# Nanobody variants against a helix-turn-helix transcriptional regulator

The target, a helix-turn-helix transcriptional regulator from Gammaproteobacteria: MRVINTAGTEIRLKSQEVCIIWFLMTGMKPRDISLFLQITEQNVSYYKRKTMKKLQVKNNFEFFSWFRCNRSMFNSEKAESYILKRSEF

The starting nanobody, numbered sequentially along the chain: QWQLVESGGGLVQAGGSLRLSCTASGFTVSRKFMAWYRQTAGNEREWVAFILRRGITFYAKSVKGRFTISRDNAKNTVYLQMNSLKPEDTAVYYCATLNDDYSSGSLHHWGQGTPVTVSS

All structures and binding outcomes here were predicted from modeled complexes, and none was measured.

Step 1. Glutamate in place of Leu98, in the binder's CDR3, left predicted binding about the same. The leucine had rested against target Thr26, whereas the glutamate hydrogen-bonded to the side chain and backbone of target Ser76. The exchange appeared to be an even one, and the starting nanobody remained the parent sequence.

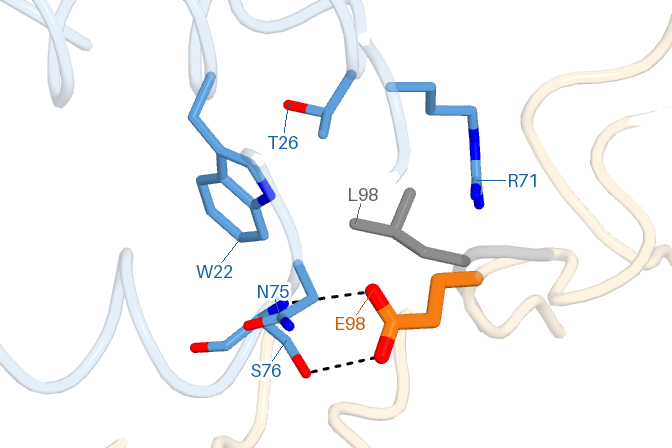
Glutamate (orange) in place of Leu98 (gray), with target residues including Thr26 and Ser76 in blue. Throughout, dashed lines are the polar contacts of just the one model drawn; some don't hold up in repeat predictions, and the text doesn't count them.

Step 2. Isoleucine in place of Tyr102, also in CDR3, made little difference to computed binding. The tyrosine had lain against target Arg71 and Ser72, while isoleucine only grazed Arg68 and Arg71, suggesting that the ring contributed little.

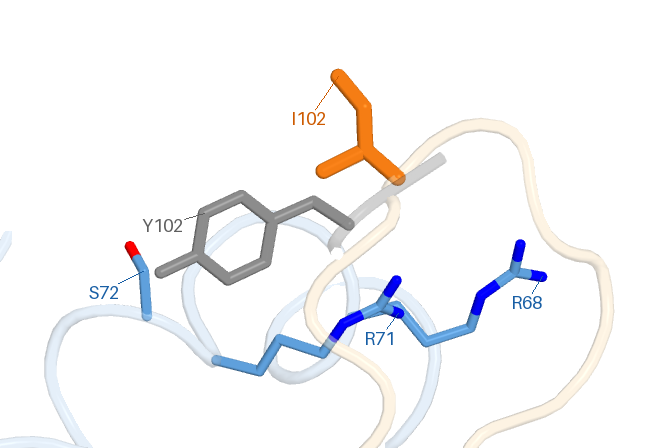
Isoleucine in place of Tyr102, beside target Arg68, Arg71 and Ser72.

Step 3. Alanine in place of Phe58 in CDR2, with tyrosine in place of Asp101 and threonine in place of His108 in CDR3, left the nanobody about as likely to bind, by the model. Ala58 kept contact with target Phe36 but lost Ile83. The CDR3 edits gave up hydrogen bonds to target Arg71 and the Thr26 backbone, while binder Phe50 traded target Trp22 for Phe36. Gains and losses may have offset each other.

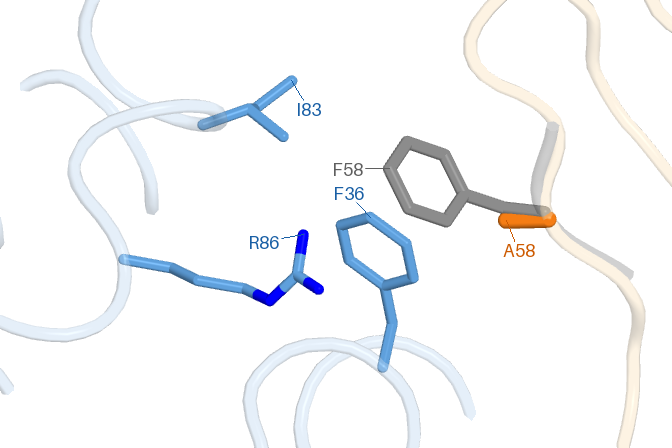
Alanine in place of Phe58, with target Phe36, Ile83 and Arg86.

Step 4. Arginine in place of Phe33, in CDR1, was predicted to weaken binding severely. The phenylalanine had packed against target Trp22, and a flexible, charged side chain was probably a poor substitute beside that indole. The variant could not be placed reliably on the target, so its contacts were unknown.

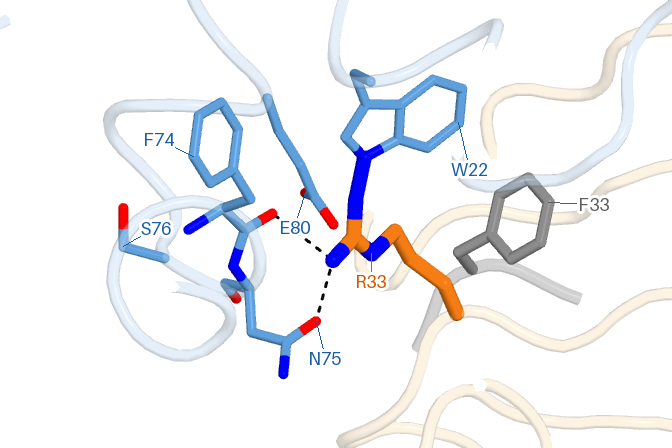
Arginine in place of Phe33, with target Trp22, Asn75 and Ser76.

Step 5. With glutamate in place of Ser104, in CDR3, computed binding held steady. The serine had only brushed target Arg71 and the glutamate found no lasting partner, as might be expected at the rim of an interface.

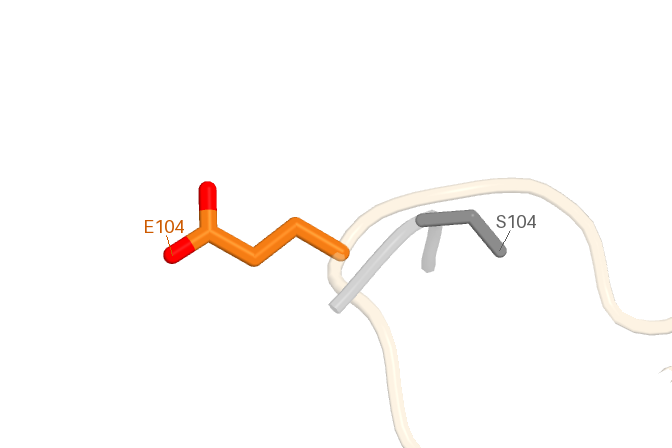
Glutamate in place of Ser104, with the old binder superimposed on the new pose.

Step 6. Histidine in place of Arg54 in CDR2, with valine in place of Leu98 and serine in place of Gly105 in CDR3, had no clear effect on predicted binding. His54 stayed against target Leu84 but lost the packing and backbone hydrogen bond that Arg54 had made with Glu80. Val98 met target Trp22 instead of Thr26, and Ser105, like the glycine, hardly reached target Arg68.

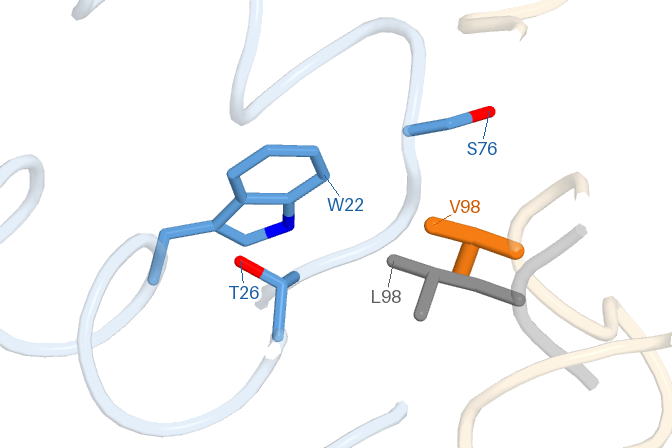
Valine in place of Leu98, near target Trp22, Thr26 and Ser76.

Step 7. Asparagine in place of Phe33, together with the CDR2 edits tryptophan in place of Phe50 and glutamine in place of Arg53, left computed binding roughly level. The nanobody shifted on the target. Asn33 and Gln53 both hydrogen-bonded to target Asn75, replacing the former's contact with Trp22 and the latter's salt bridge to Glu77. Trp50 lay against target Trp22 and Thr26, so the larger ring may have helped compensate, although no variant tested it alone. The parent sequence was still the starting one.

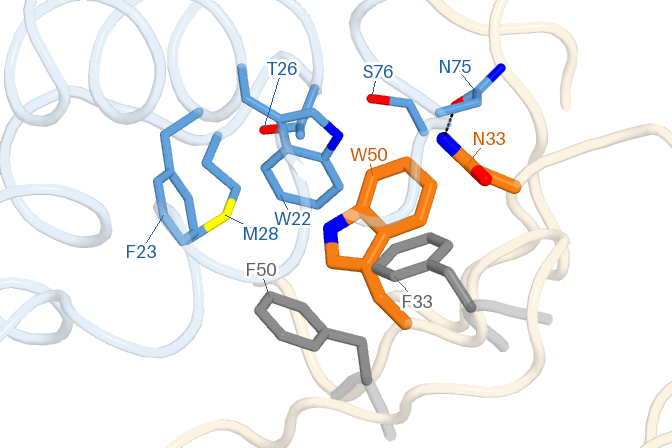
Tryptophan in place of Phe50 and asparagine in place of Phe33, with target Trp22, Thr26 and Asn75.

Step 8. Tyrosine in place of Phe33, phenylalanine in place of Leu52 and proline in place of Tyr102, one edit in each CDR, were predicted to strengthen binding. Phe52 kept the leucine's contacts with target Trp22 and Glu80 and extended to Ile83 and Leu84, a hydrophobic stretch of helix well suited to a ring. Tyr33 stayed on target Trp22, and Pro102 only skimmed Arg71. Broader packing was a plausible cause, but this step could not separate the edits. All three entered the parent sequence.

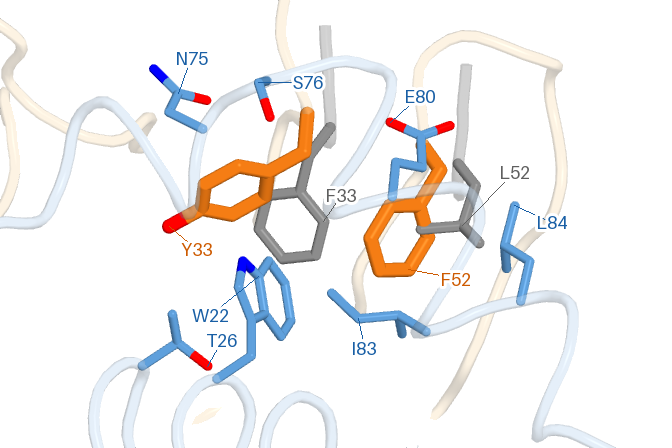
Phenylalanine in place of Leu52 and tyrosine in place of Phe33, with target Trp22, Glu80, Ile83 and Leu84.

Step 9. Glutamate in place of Leu98, now on the new parent sequence, left predicted binding much as it was. The leucine had touched target Asn75; the glutamate kept that contact and added hydrogen bonds to Trp22 and Ser76. Binder Arg53 meanwhile lost hydrogen bonds to target Asn75 and Glu80 and gained a salt bridge to Glu77. The edit was not kept.

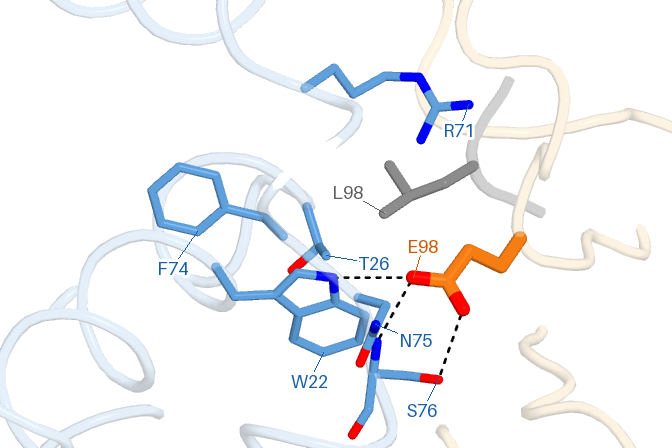
Glutamate in place of Leu98, with target Trp22, Asn75 and Ser76.

Step 10. Glutamine in place of Asp101 did not appreciably move computed binding. Both residues hydrogen-bonded to target Arg71 through their own backbone, an interaction that needed no carboxylate.

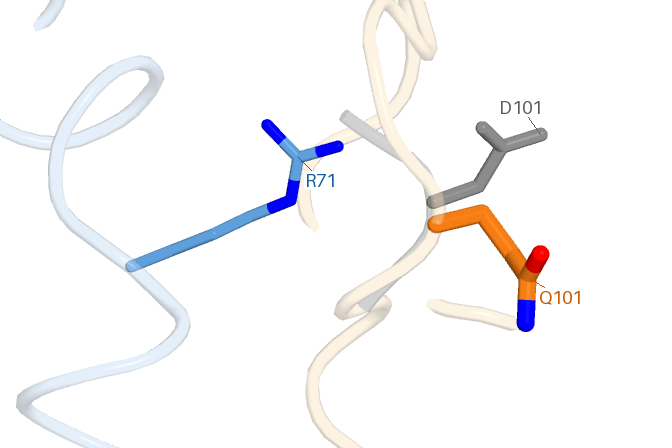
Glutamine in place of Asp101, beside target Arg71.

Step 11. With glycine in place of Phe58, predicted binding was much stronger. The ring had contacted target Phe23, Phe36, Leu84 and Phe89, whereas glycine scarcely reached Phe36. Its neighbors, however, gained contacts: binder Phe50 with target Phe36, Phe52 with target Phe23, and Leu98 with target Trp22. The bulky ring may have kept them from settling onto this aromatic surface. Alanine had brought no such gain in step 3, but it came with other edits and before Phe52 was present. Gly58 was carried forward.

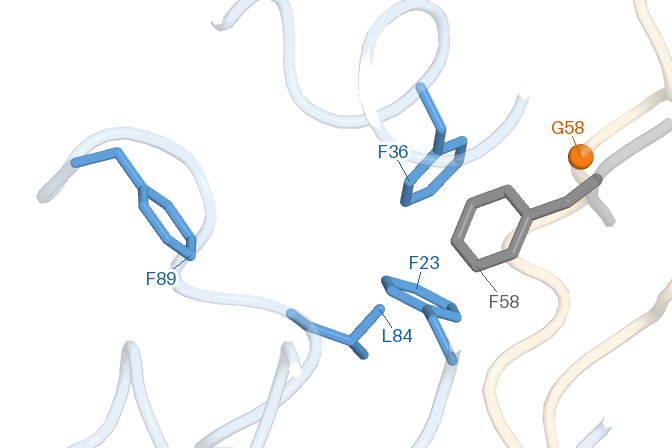
Glycine in place of Phe58, with target Phe23, Phe36, Leu84 and Phe89.

Step 12. With arginine in place of Phe50, computed binding went down sharply. The phenylalanine had sat among target Phe23, Met28 and Phe36. Arginine reached Trp22 and Phe23 instead, and binder Phe52 lost its own contact with Phe23. Putting a charge into this nonpolar patch without a counter-charge probably carried a heavy desolvation cost.

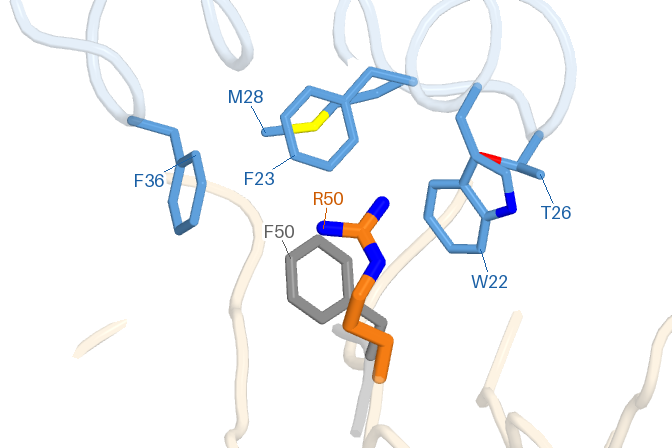
Arginine in place of Phe50, with target Trp22, Phe23, Met28 and Phe36.

Step 13. Glutamate in place of Leu98, this time alongside Gly58, was predicted to boost binding. Where leucine had packed against target Trp22, Thr26 and Asn75, the glutamate kept Asn75 and hydrogen-bonded to Trp22 and to the side chain and backbone of Ser76, all suitable donors for a carboxylate. Those bonds had also formed in step 9, so they alone did not explain the gain. Here binder Phe52 additionally reached target Ser76 and Ala79, hinting that the surrounding fit mattered. Glu98 joined the parent sequence.

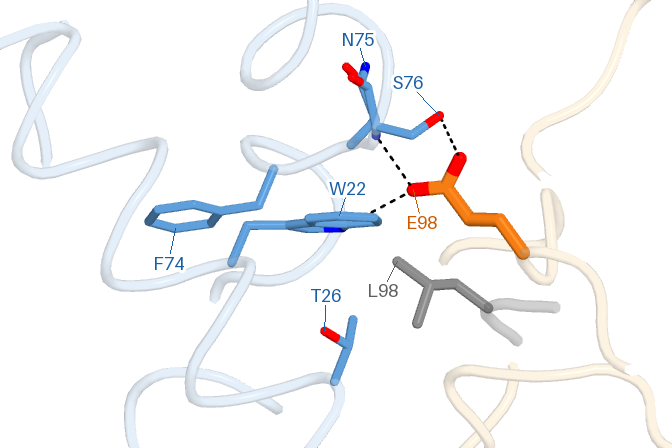
Glutamate in place of Leu98, with target Trp22, Thr26, Asn75 and Ser76.

Step 14. Valine in place of Tyr33, tryptophan in place of Phe52 and alanine in place of Gly58 made the nanobody far less likely to bind, by the model. Val33 kept target Ser76 but lost Trp22, Trp52 touched the same residues as the phenylalanine, and Ala58 pressed on target Phe36. Binder Arg54 also lost its backbone hydrogen bond to target Glu80. Either the missing ring at 33 or crowding at 52 and 58 could have been responsible.

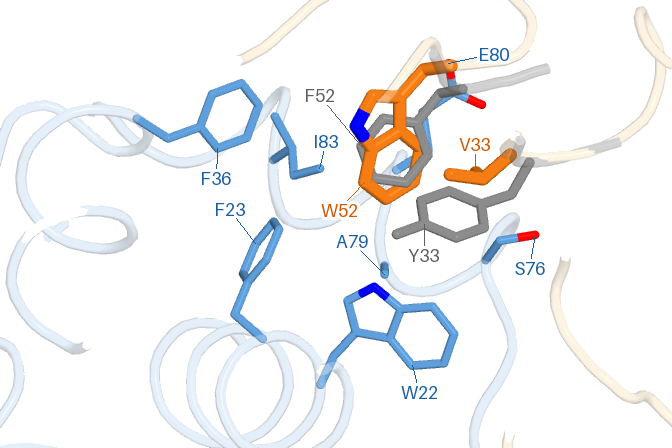
Tryptophan in place of Phe52 and valine in place of Tyr33, with target Trp22, Phe23, Ser76 and Glu80.

Step 15. Lysine in place of Pro102 left predicted binding essentially unchanged. Both lay against target Ser72, and this position again seemed indifferent to side-chain chemistry.

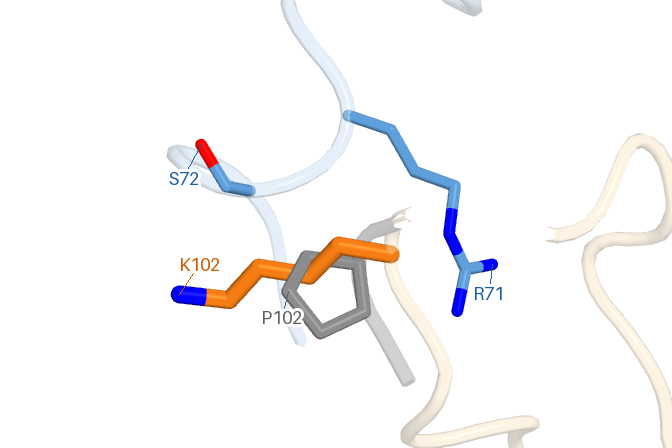
Lysine in place of Pro102, beside target Arg71 and Ser72.

Step 16. Leucine in place of Phe52, a return to the starting residue, was predicted to diminish binding. The ring had spanned target Trp22, Phe23, Ser76, Ala79, Glu80 and Ile83, of which leucine retained only Glu80. This single edit isolated the value of Phe52 in this parent sequence, probably because the broad ring bridged two target helices as leucine could not.

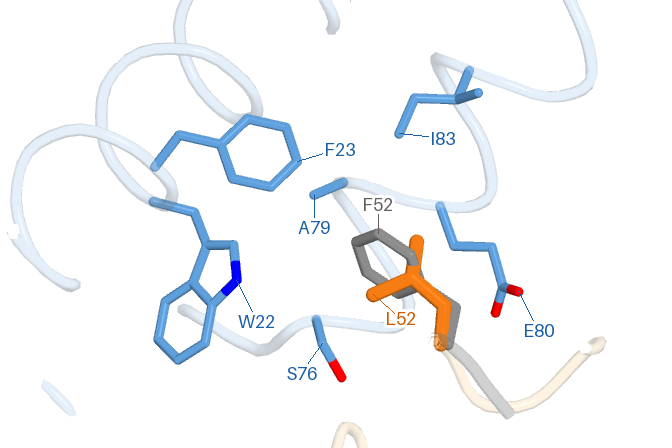
Leucine in place of Phe52, with target Trp22, Phe23, Ala79, Glu80 and Ile83.

Step 17. With glutamate in place of Gly105, computed binding stayed about level. The glycine had made glancing contact with target Arg68, and the glutamate only brushed Arg68 and Arg71, forming no salt bridge despite the complementary charges.

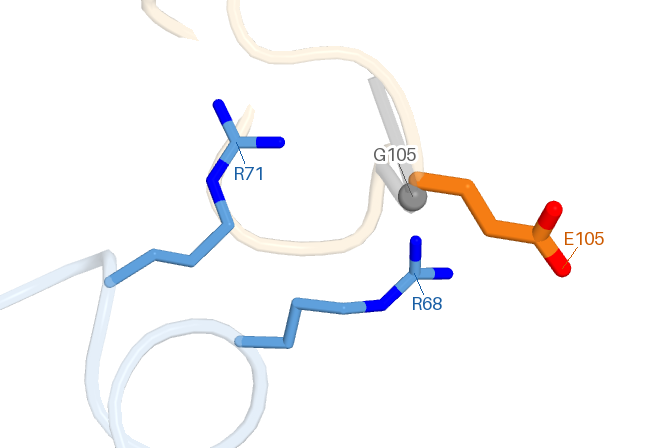
Glutamate in place of Gly105, near target Arg68 and Arg71.

Step 18. Arginine in place of Thr57, in CDR2, made the nanobody neither more nor less likely to bind, by the model. Each residue made only slight contact with target Phe36, so the side chain probably lay outside the packed interface.

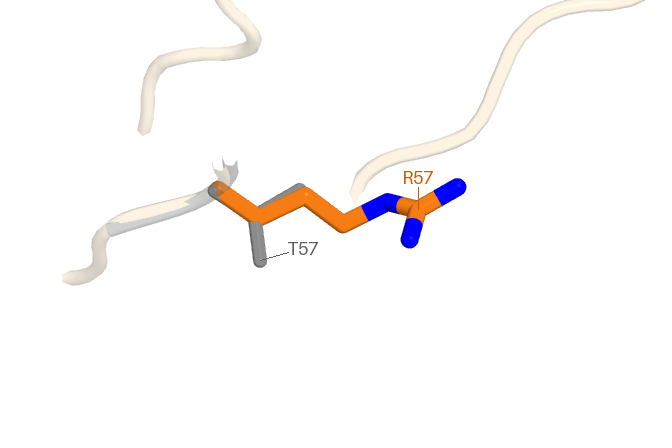
Arginine in place of Thr57 on the binder.

The best design was the one from step 13, carrying Tyr33, Phe52, Gly58, Glu98 and Pro102. Its predicted binding was far stronger than that of the start, and its interface was modeled with confidence.

Its sequence: QWQLVESGGGLVQAGGSLRLSCTASGFTVSRKYMAWYRQTAGNEREWVAFIFRRGITGYAKSVKGRFTISRDNAKNTVYLQMNSLKPEDTAVYYCATENDDPSSGSLHHWGQGTPVTVSS

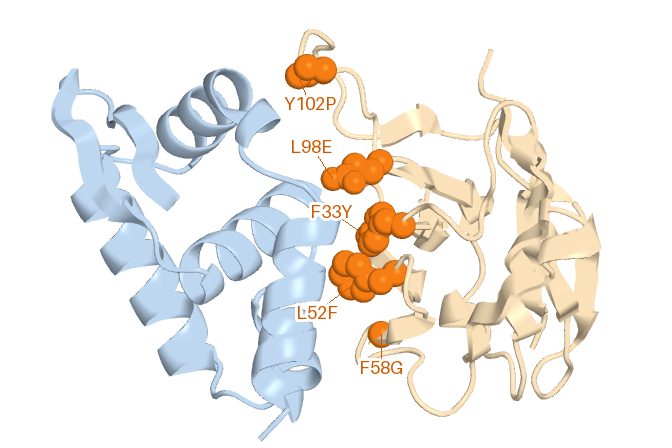
The whole final complex, with the target pale blue, the binder pale orange and side chains that differ from the start as orange spheres.

The predictions favored aromatic side chains at binder positions 33, 50 and 52, covering the target's hydrophobic surface around Trp22, Phe23, Met28, Phe36 and Ile83. Beside those rings they preferred glycine at 58 and, once that was present, glutamate at 98 to hydrogen-bond with target Trp22 and Ser76. Around this core, binder Arg53 paired with target Glu77, and the unedited Tyr37, Trp47, Ile56 and Leu107 supplied further contacts. CDR3 held target Arg71 largely through its backbone, and positions 101, 102, 104 and 105 tolerated the substitutions tried, as did 57 in CDR2. The predictions argued against arginine at 33 or 50, leucine at 52, a bulky ring at 58, and the combination of Val33, Trp52 and Ala58.